# Changing a helical minibinder against a hydrogenase maturation protease

A methionine lies on a helix at the centre of this site, offering a flexible, nonpolar side chain for a binder to rest against. An arginine and a tyrosine follow it along the same helix, while a neighbouring helix presents a leucine and glutamates. The target is a hydrogenase maturation protease from Thermoplasmata, and the binder is a three-helix protein of 68 residues.

Target sequence: MTPALPVPPMRWARRRWWRTFTGRERCTRGWKKMSSVIVGVGNPLLGDDAVGLAVVQRLKGRVNAEVKQAIAGGLELAEMIVGYDFALIVDAFHGEGVQEIDVDRYQETVANHDISFPAAYTMLSRYVRMPRVRVLGIGVDHMDISEELSEKVRIFIPVAVKKAKTILEEENGHII

Starting design: SLEGRLKKEIKALLKEINKLIKEFRKVDPDFADLAQMVKESFKKRSLATQVQEFKILVKFLKAMIASQ

Predicted complex (target, then binder):
């Protein structure tokens, strides 16, 4: 009889807690703009692992979303997206081309196994508002130490930028 | 060494995290279990990642305890 439900949000009922943890004050309920964030994940010293960082840098100032970058995809990433309505994560993965990855399988498919995002997301969601999440994966083969992206991966950047814009536009239309 | 300094910092962070989880288990054992899972998920990460993630976990746990 016990369904497998996510841990329900427990209102700590403390607005000052929200400001203390996130540094952001809860906005008024009157919606005037959608609150979306796009986060590129990667290590700039590990070659193609940095492709997500490059994609979101190209979107800075060109989308209706805050643009952020993270090196690690676990609790740091989960904390960065607290309080937004929607988050798009852009990361390297073991696969080909540019594809949207099922968020439930994100940890299993990324090229860098240092990510524990689903566990961190679940923990935070008990006490803070967490966004809807979508993941855009960019296929890489290996991540040697390098500050440069391979030519193969660079070709995917324009495709990923276009797909990211489309996703953000879709989600901005839903939040109204 | 950098490795030695990171390991020393991780040890101190884990000591603090374990103390905070123990205190939180008294008031919200389900959350304490979640926090324990998150802590364990980072122990296999690089030392630099562990320091970064454990610092955020300490910050979060302290904020939650202070709001009790």
């Amino acid at each position: 009889m016990t369904p497998a439900l996510p841990v329900p949000p427990m209102r700590w009922a403390r607005r000052r807690w929200w400001r203390t943890f996130t540094g952001r004050e809860r906005c008024t309920r009157g919606w005037k703009k959608m609150s979306s964030v796009i986060v590129g994940v990667g290590n700039p010293l590990l070659g193609d692992d940095a492709v997500g960082l490059a994609v979101v840098q190209r979107l800075k100032g060109r989308v209706n979303a805050e643009v952020k970058q993270a090196i690690a995809g676990g609790l740091e990433l989960a904390e960065m997206i607290v309080g937004y309505d929607f988050a798009l994560i852009v990361d390297a993965f073991h696969g080909e081309g540019v594809q949207e990855i099922d968020v439930d399988r994100y940890q299993e498919t990324v090229a860098n196994h240092d990510i524990s995002f689903p566990a961190a997301y679940t923990m935070l969601s008990r006490y803070v508002r967490m966004p809807r999440v979508r993941v855009l994966g960019i296929g890489v083969d290996h991540m040697d130490i390098s500050e440069e992206l391979s030519e193969k991966v660079r070709i995917f950047i324009p495709v990923a930028v276009k797909k990211a814009k489309t996703i953000l536009e879709e989600e901005n239309g839903h939040i109204i | 060494s950098l490795e030695g300094r990171l390991k020393k910092e991780i040890k101190a962070l884990l000591k603090e995290i374990n103390k905070l989880i123990k205190e939180f288990r008294k008031v919200d054992p389900d959350f304490a279990d979640l926090a324990q899972m998150v802590k364990e998920s980072f122990k296999k990460r690089s030392l630099a990642t562990q320091v970064q993630e454990f610092k955020i976990l300490v910050k979060f746990l302290k904020a939650m305890i202070a709001s009790q």

All structures and outcomes here are computed, and none has been tested in the laboratory.

In the starting design, binder residues F31, L34 and V38 on helix 2 and L57 and F60 on helix 3 surround that methionine, target M123. To one side, binder D28 meets target R126 and Y127. To the other, binder Q52, E53 and I56 gather around target L75 and E76. Each candidate is made from the best design so far, called the parent, and is compared with it.

## Candidate 1: D28Y/S67W

D28Y/S67W is a far poorer predicted binder than the parent. Binder D28, in a loop, forms a salt bridge with target R126 and a hydrogen bond to Y127, while S67 on helix 3 only grazes target W17. The candidate cannot be placed reliably on the target, so its own contacts are unknown. Tyrosine gives up the charge that suits arginine, and tryptophan may crowd the edge of the site. Either could be responsible.

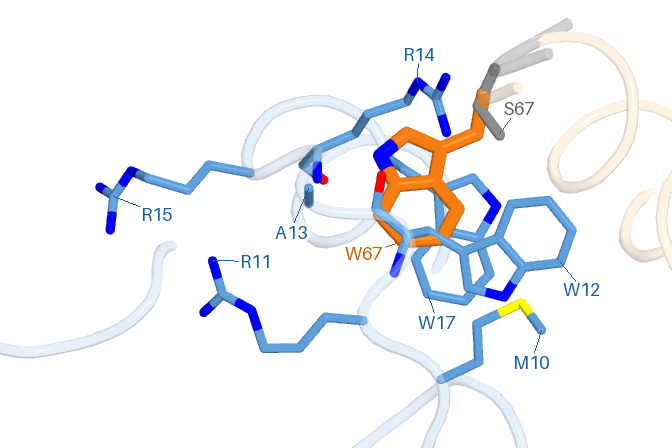
S67W laid onto the parent's pose, with the old side chain in gray, the new one in orange, and target residues including W12, R15 and W17 in blue. Dashes in these pictures mark polar contacts in a single prediction; the description keeps to bonds found in a majority of the models.

## Candidate 2: A63V

A63V makes a much poorer predicted binder. Binder A63 on helix 3 has no lasting target contact in the parent, and the valine version has no dependable pose, so the contacts do not explain the loss. Valine may need more room than is available, and its branching next to the backbone suits a helix less well than alanine does.

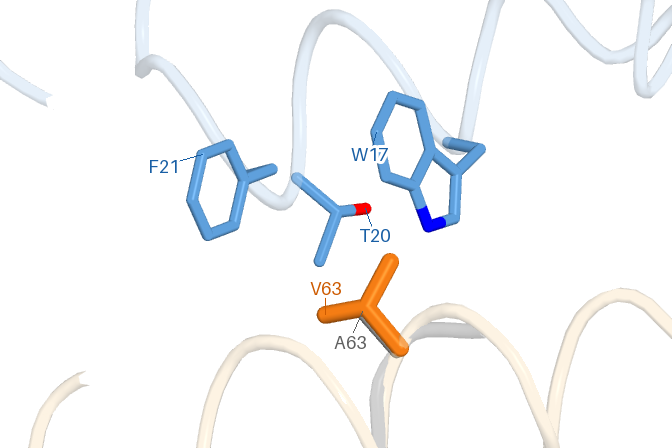
A63V laid onto the parent's pose, near target W17, T20 and F21.

## Candidate 3: E53N

With E53N, the design is a poorer predicted binder. Binder E53 on helix 3 lies against target L75 and hydrogen bonds to the backbone of L75 and E76. These residues begin a helix, where exposed backbone NH groups generally welcome a negative charge. Asparagine is shorter and neutral, so it probably serves this spot less well, although its placement is uncertain.

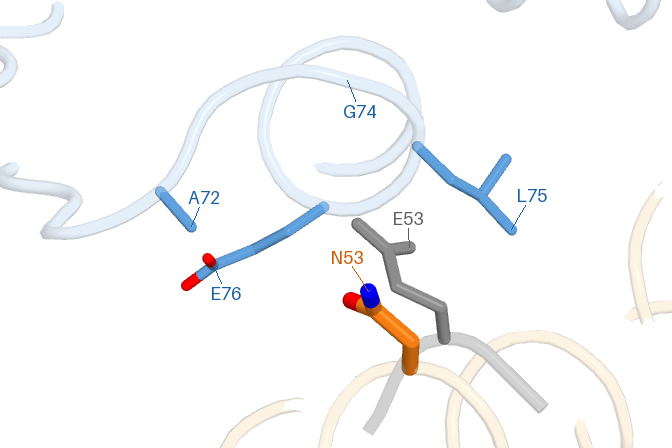
E53N beside target A72, G74, L75 and E76.

## Candidate 4: F31R/R45N

F31R/R45N gives a far poorer predicted binder. In the parent, F31 on helix 2 rests on target M123, R126 and Y127, and the loop residue R45 leans on target I115. No trustworthy pose emerges after the changes. Arginine at 31 would bring positive charge close to target R126 and a nonpolar patch, while asparagine at 45 has less reach. The two effects cannot be separated.

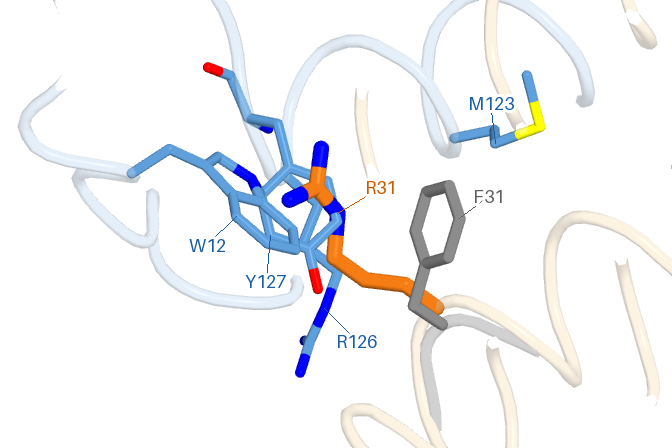
F31R overlaid on the parent's pose, with target W12, M123, R126 and Y127.

## Candidate 5: L57F/K59Y

The pair L57F/K59Y is a much poorer predicted binder. Both positions are on binder helix 3, where L57 fits against target L75 and M123, and K59 brushes target T20 and F21. Where the new rings would sit is unresolved. Phenylalanine may be too bulky for the centre of the interface, but replacing the flexible, charged lysine could also matter.

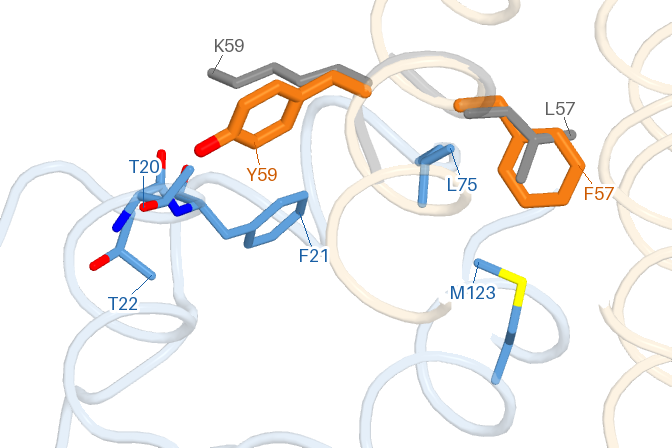
L57F/K59Y overlaid on the parent's pose, with target T20, F21, L75 and M123.

## Candidate 6: V38I/R45Q

V38I/R45Q comes out as a poorer predicted binder. Binder V38 on helix 2 contacts target A119 and M123, and binder R45 contacts target I115. Isoleucine adds a carbon while staying nonpolar, whereas glutamine shortens the loop side chain and removes its charge. With simultaneous changes and no reliable pose, neither can be singled out.

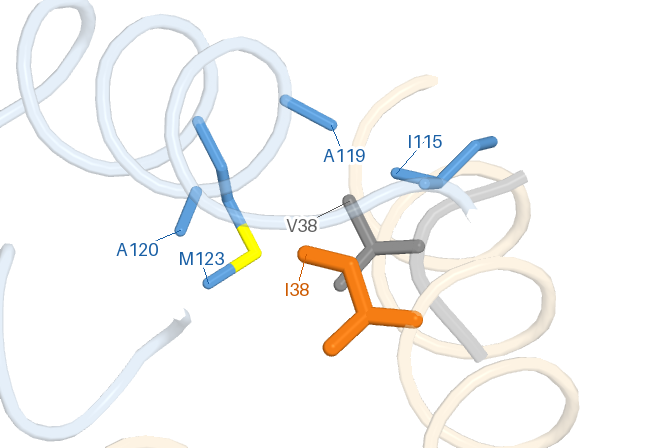
V38I with target I115, A119, A120 and M123.

## Candidate 7: E53N/F60V

A far poorer predicted binder results from E53N/F60V. Besides altering binder E53, with its hydrogen bonds to the target backbone, it removes the helix 3 ring that covers target F21, M123 and L124. The new pose is uncertain. Since E53N alone costs less, F60V appears to add damage, plausibly because valine cannot span that nonpolar surface.

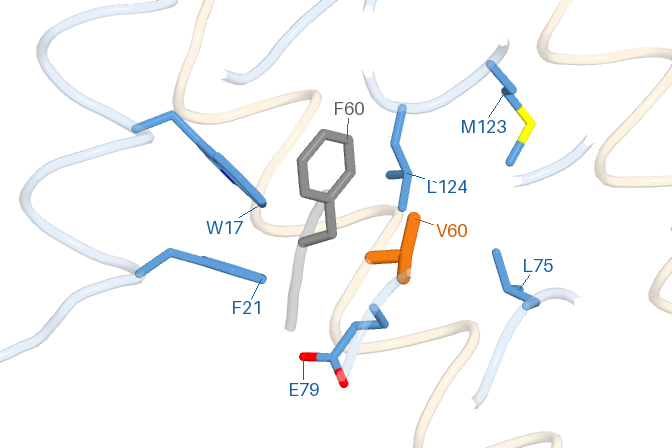
F60V among target F21, L75, M123 and L124.

## Candidate 8: D30G/V38I

D30G/V38I is a poorer predicted binder than the parent, which is still the starting design. Binder D30 only skims target R126, and V38 sits on target A119 and M123. The candidate's contacts cannot be read with confidence. Glycine may loosen the start of binder helix 2, but V38I has not been tried alone, so its share is unknown.

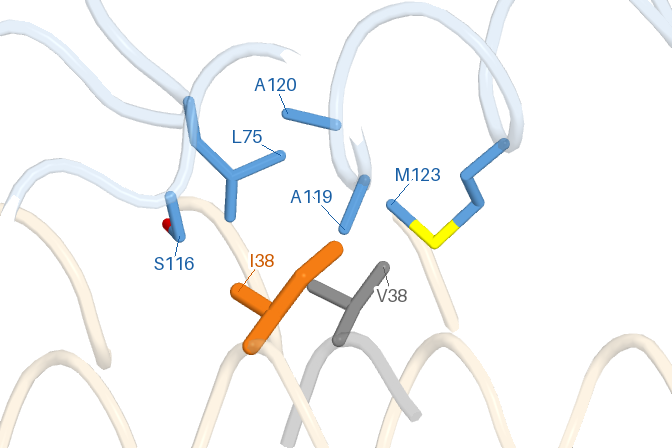
V38I with target L75, S116, A119, A120 and M123.

## Candidate 9: F42V/Q68H

F42V/Q68H is a far better predicted binder and becomes the parent. On binder helix 2, F42 touches target L75, whereas V42 has no persistent target contact. At the binder's C terminus the reverse happens: Q68 has no regular partner, but H68 lies against target Y127 and hydrogen bonds to it. Histidine suits tyrosine because it offers both a flat ring and polar nitrogens.

Elsewhere, binder D28 now nestles against target R126, and binder S41 contacts target S116 and hydrogen bonds to its backbone. The smaller residue at 42 may let helix 2 settle differently, though the gain belongs to the pair.

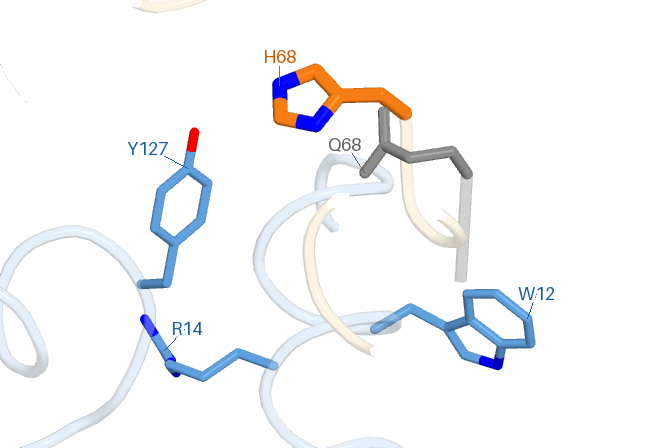
Q68H with target W12, R14 and Y127.

## Candidate 10: F24L/Q36E

Against the new parent, F24L/Q36E is a much poorer predicted binder. Binder F24 reaches from helix 1 to target Y127, and leucine loses that contact. Position 36 on helix 2 has no steady target partner as either residue. Binder D28 and F31 stop packing against target R126, and binder V38 leaves target A120.

A new salt bridge from binder K59 to target E79 and contact between binder F60 and target L75 do not compensate. Loss of the ring is a plausible cause, but the added charge at 36 is not ruled out.

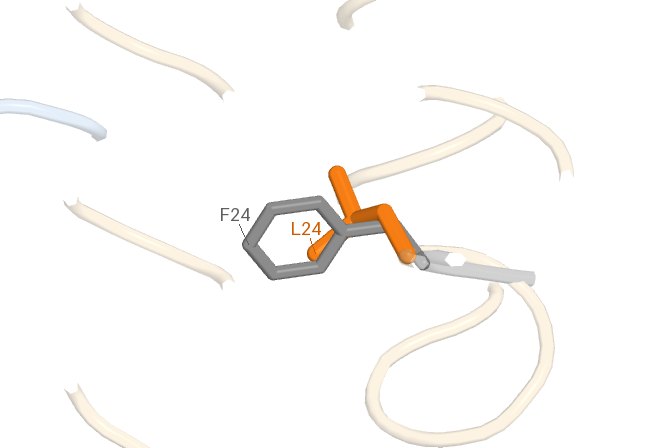
F24L with the parent laid onto the new pose and no target residue near enough to draw.

## Candidate 11: I56Y

I56Y yields a far poorer predicted binder. Binder I56 on helix 3 fits against target L75, E76 and E79. The tyrosine version has no reliable pose, and a reasonable inference is that its long, rigid ring does not fit where the two helices meet.

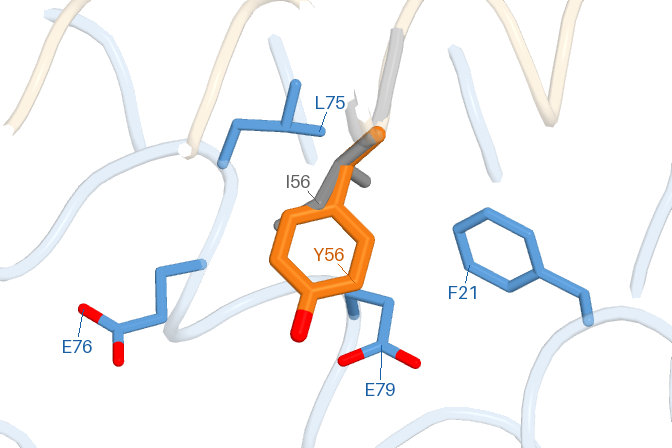
I56Y laid onto the parent's pose, with target F21, L75, E76 and E79.

## Candidate 12: F24A/K59I

With F24A/K59I, the design is a much poorer predicted binder. In the parent, F24 contacts target Y127, while K59 lies along target F21 and hydrogen bonds to its backbone. Alanine lacks the ring's reach, and an isoleucine side chain cannot donate a hydrogen bond. Either loss could matter, and the candidate's placement is too uncertain to tell.

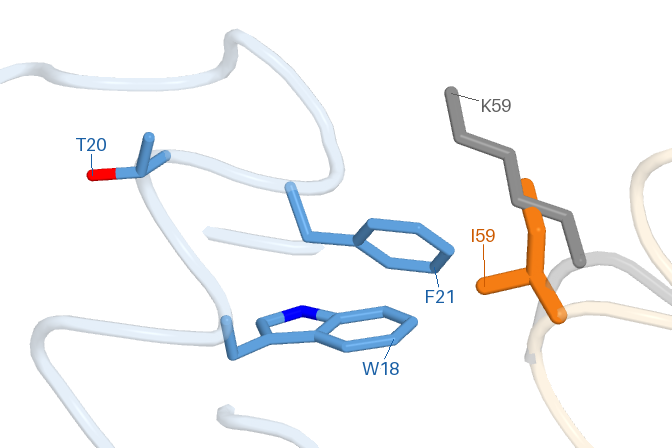
K59I near target W18, T20 and F21.

## Candidate 13: I56E

I56E is a far poorer predicted binder. It replaces the binder's nonpolar contact with target L75, E76 and E79 by an acid, and no dependable pose results. Repulsion from the target glutamates is a likely reason. Together with I56Y, this suggests that the position needs a compact, nonpolar side chain.

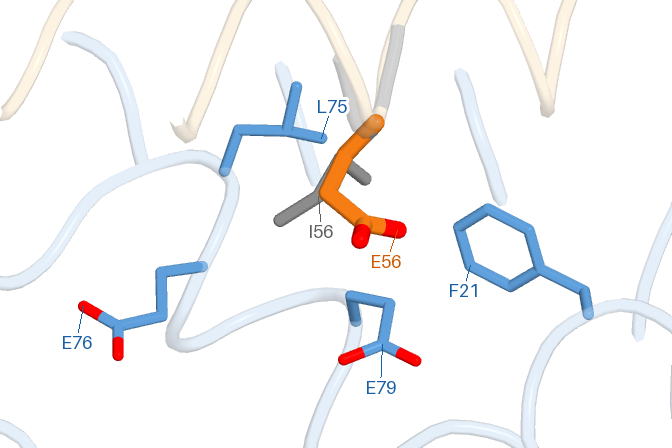
I56E laid onto the parent's pose, with target F21, L75, E76 and E79.

## Candidate 14: V38P

V38P produces a much poorer predicted binder. In this parent, V38 rests on target A119, A120 and M123. Proline lacks the backbone NH that a helix uses for hydrogen bonding, so it probably distorts binder helix 2 just where it meets the target. No reliable pose is available to confirm this.

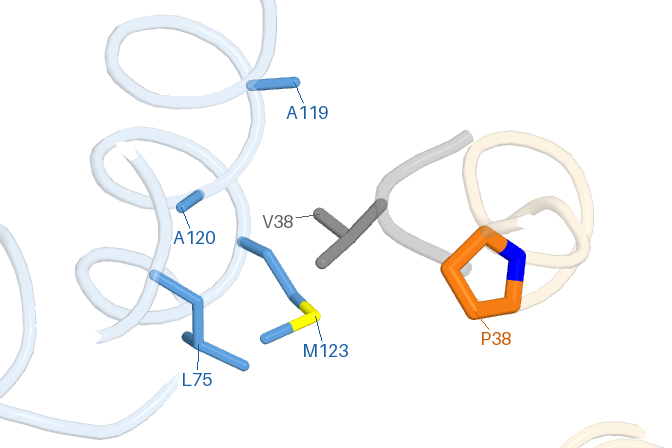
V38P overlaid on the parent's pose, with target L75, A119, A120 and M123.

## Candidate 15: F31A

F31A makes a better predicted binder and is carried forward. Binder F31 presses on target M123, R126 and Y127, whereas alanine only grazes them. Meanwhile, binder L34 gains contact with target A119, binder S41 hydrogen bonds to target D114, and binder K59 forms a salt bridge with target E79. Binder D28, V38 and I56 lose their packing against target R126, M123 and E79, respectively.

Removing the ring may let the binder seat itself more favorably overall. It also suggests that the trouble with F31R/R45N lies in the new arginine or the change at 45, more than in losing phenylalanine.

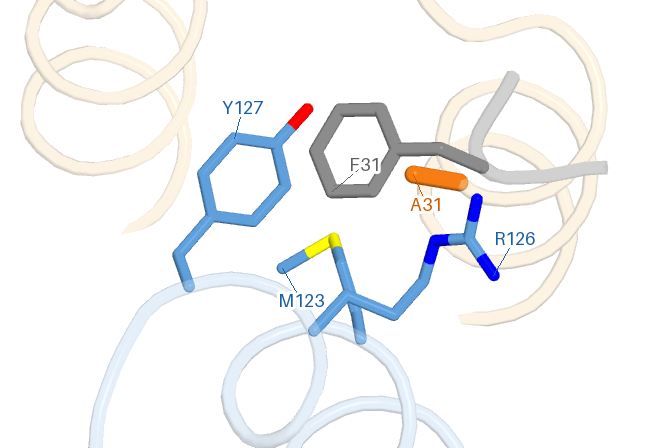
F31A beside target M123, R126 and Y127.

## Candidate 16: V38I/T49I

V38I/T49I is a better predicted binder, and both changes are kept. In the parent, V38 contacts target L75, A119 and A120. Isoleucine holds these and extends to target S116 and M123. Position 49 on binder helix 3 just brushes target A72 before and after. Binder E53 gains contact with that alanine, while binder S41 loses its packing and backbone hydrogen bond with target S116.

V38I also appears in two poorer candidates, with different companions and a different parent. The extra carbon may fill space opened by the intervening changes, but a contribution from T49I cannot be excluded.

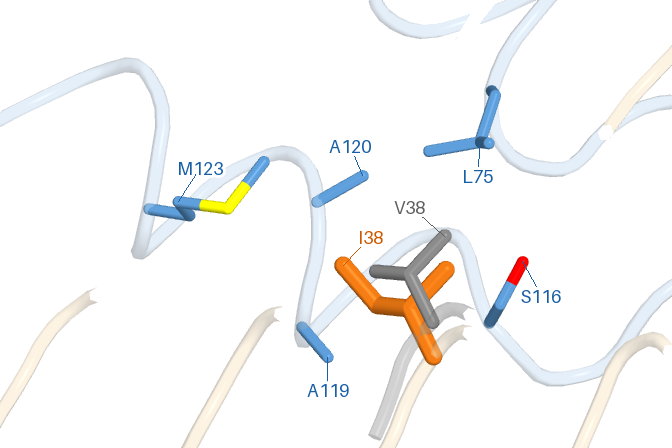
V38I among target L75, S116, A119, A120 and M123.

## The final design

The best design overall carries F31A/V38I/F42V/T49I/Q68H and is a far better predicted binder than the start, with a confidently modelled interface.

Final sequence: SLEGRLKKEIKALLKEINKLIKEFRKVDPDAADLAQMIKESVKKRSLAIQVQEFKILVKFLKAMIASH

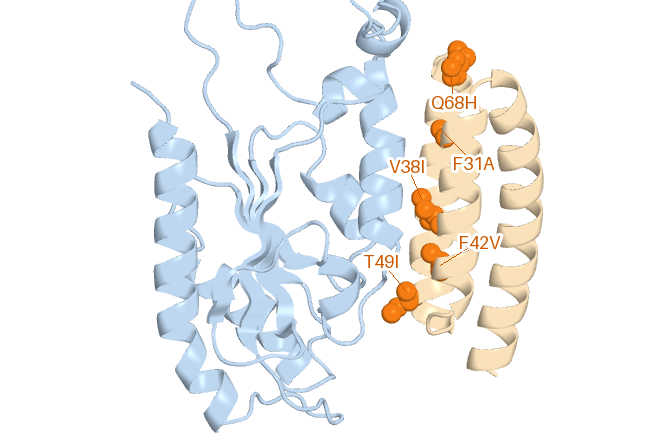
The whole final complex, with the target in pale blue, the binder in pale orange and side chains that differ from the start as orange spheres.

## What this target wants from a binder

The predictions favor a nonpolar centre with carefully sized side chains. Binder L34 and I38 cover the target helix around A119 and M123, a compact I56 meets target L75, and an aromatic F60 spans target L75, M123 and L124. Small residues are favored at binder 31 and at 63, where alanine finally rests against target W17 and W18.

Around this centre, the favored design surrounds target Y127 with the nonpolar F24 and M64 and the hydrogen bonding D28 and H68. Charges are complementary: binder D28 pairs with target R126, binder R45 with target D114, and binder K59 with target E79. Glutamate is preferred to asparagine at binder 53, where it meets the backbone of target L75 and E76.

The predictions argue most directly against tyrosine or glutamate at binder 56, proline at 38 and valine at 63. Paired changes add more tentative warnings against shrinking the rings at 24 and 60, enlarging 57, placing a positive charge at 31, or removing the charges at 28, 45 and 59.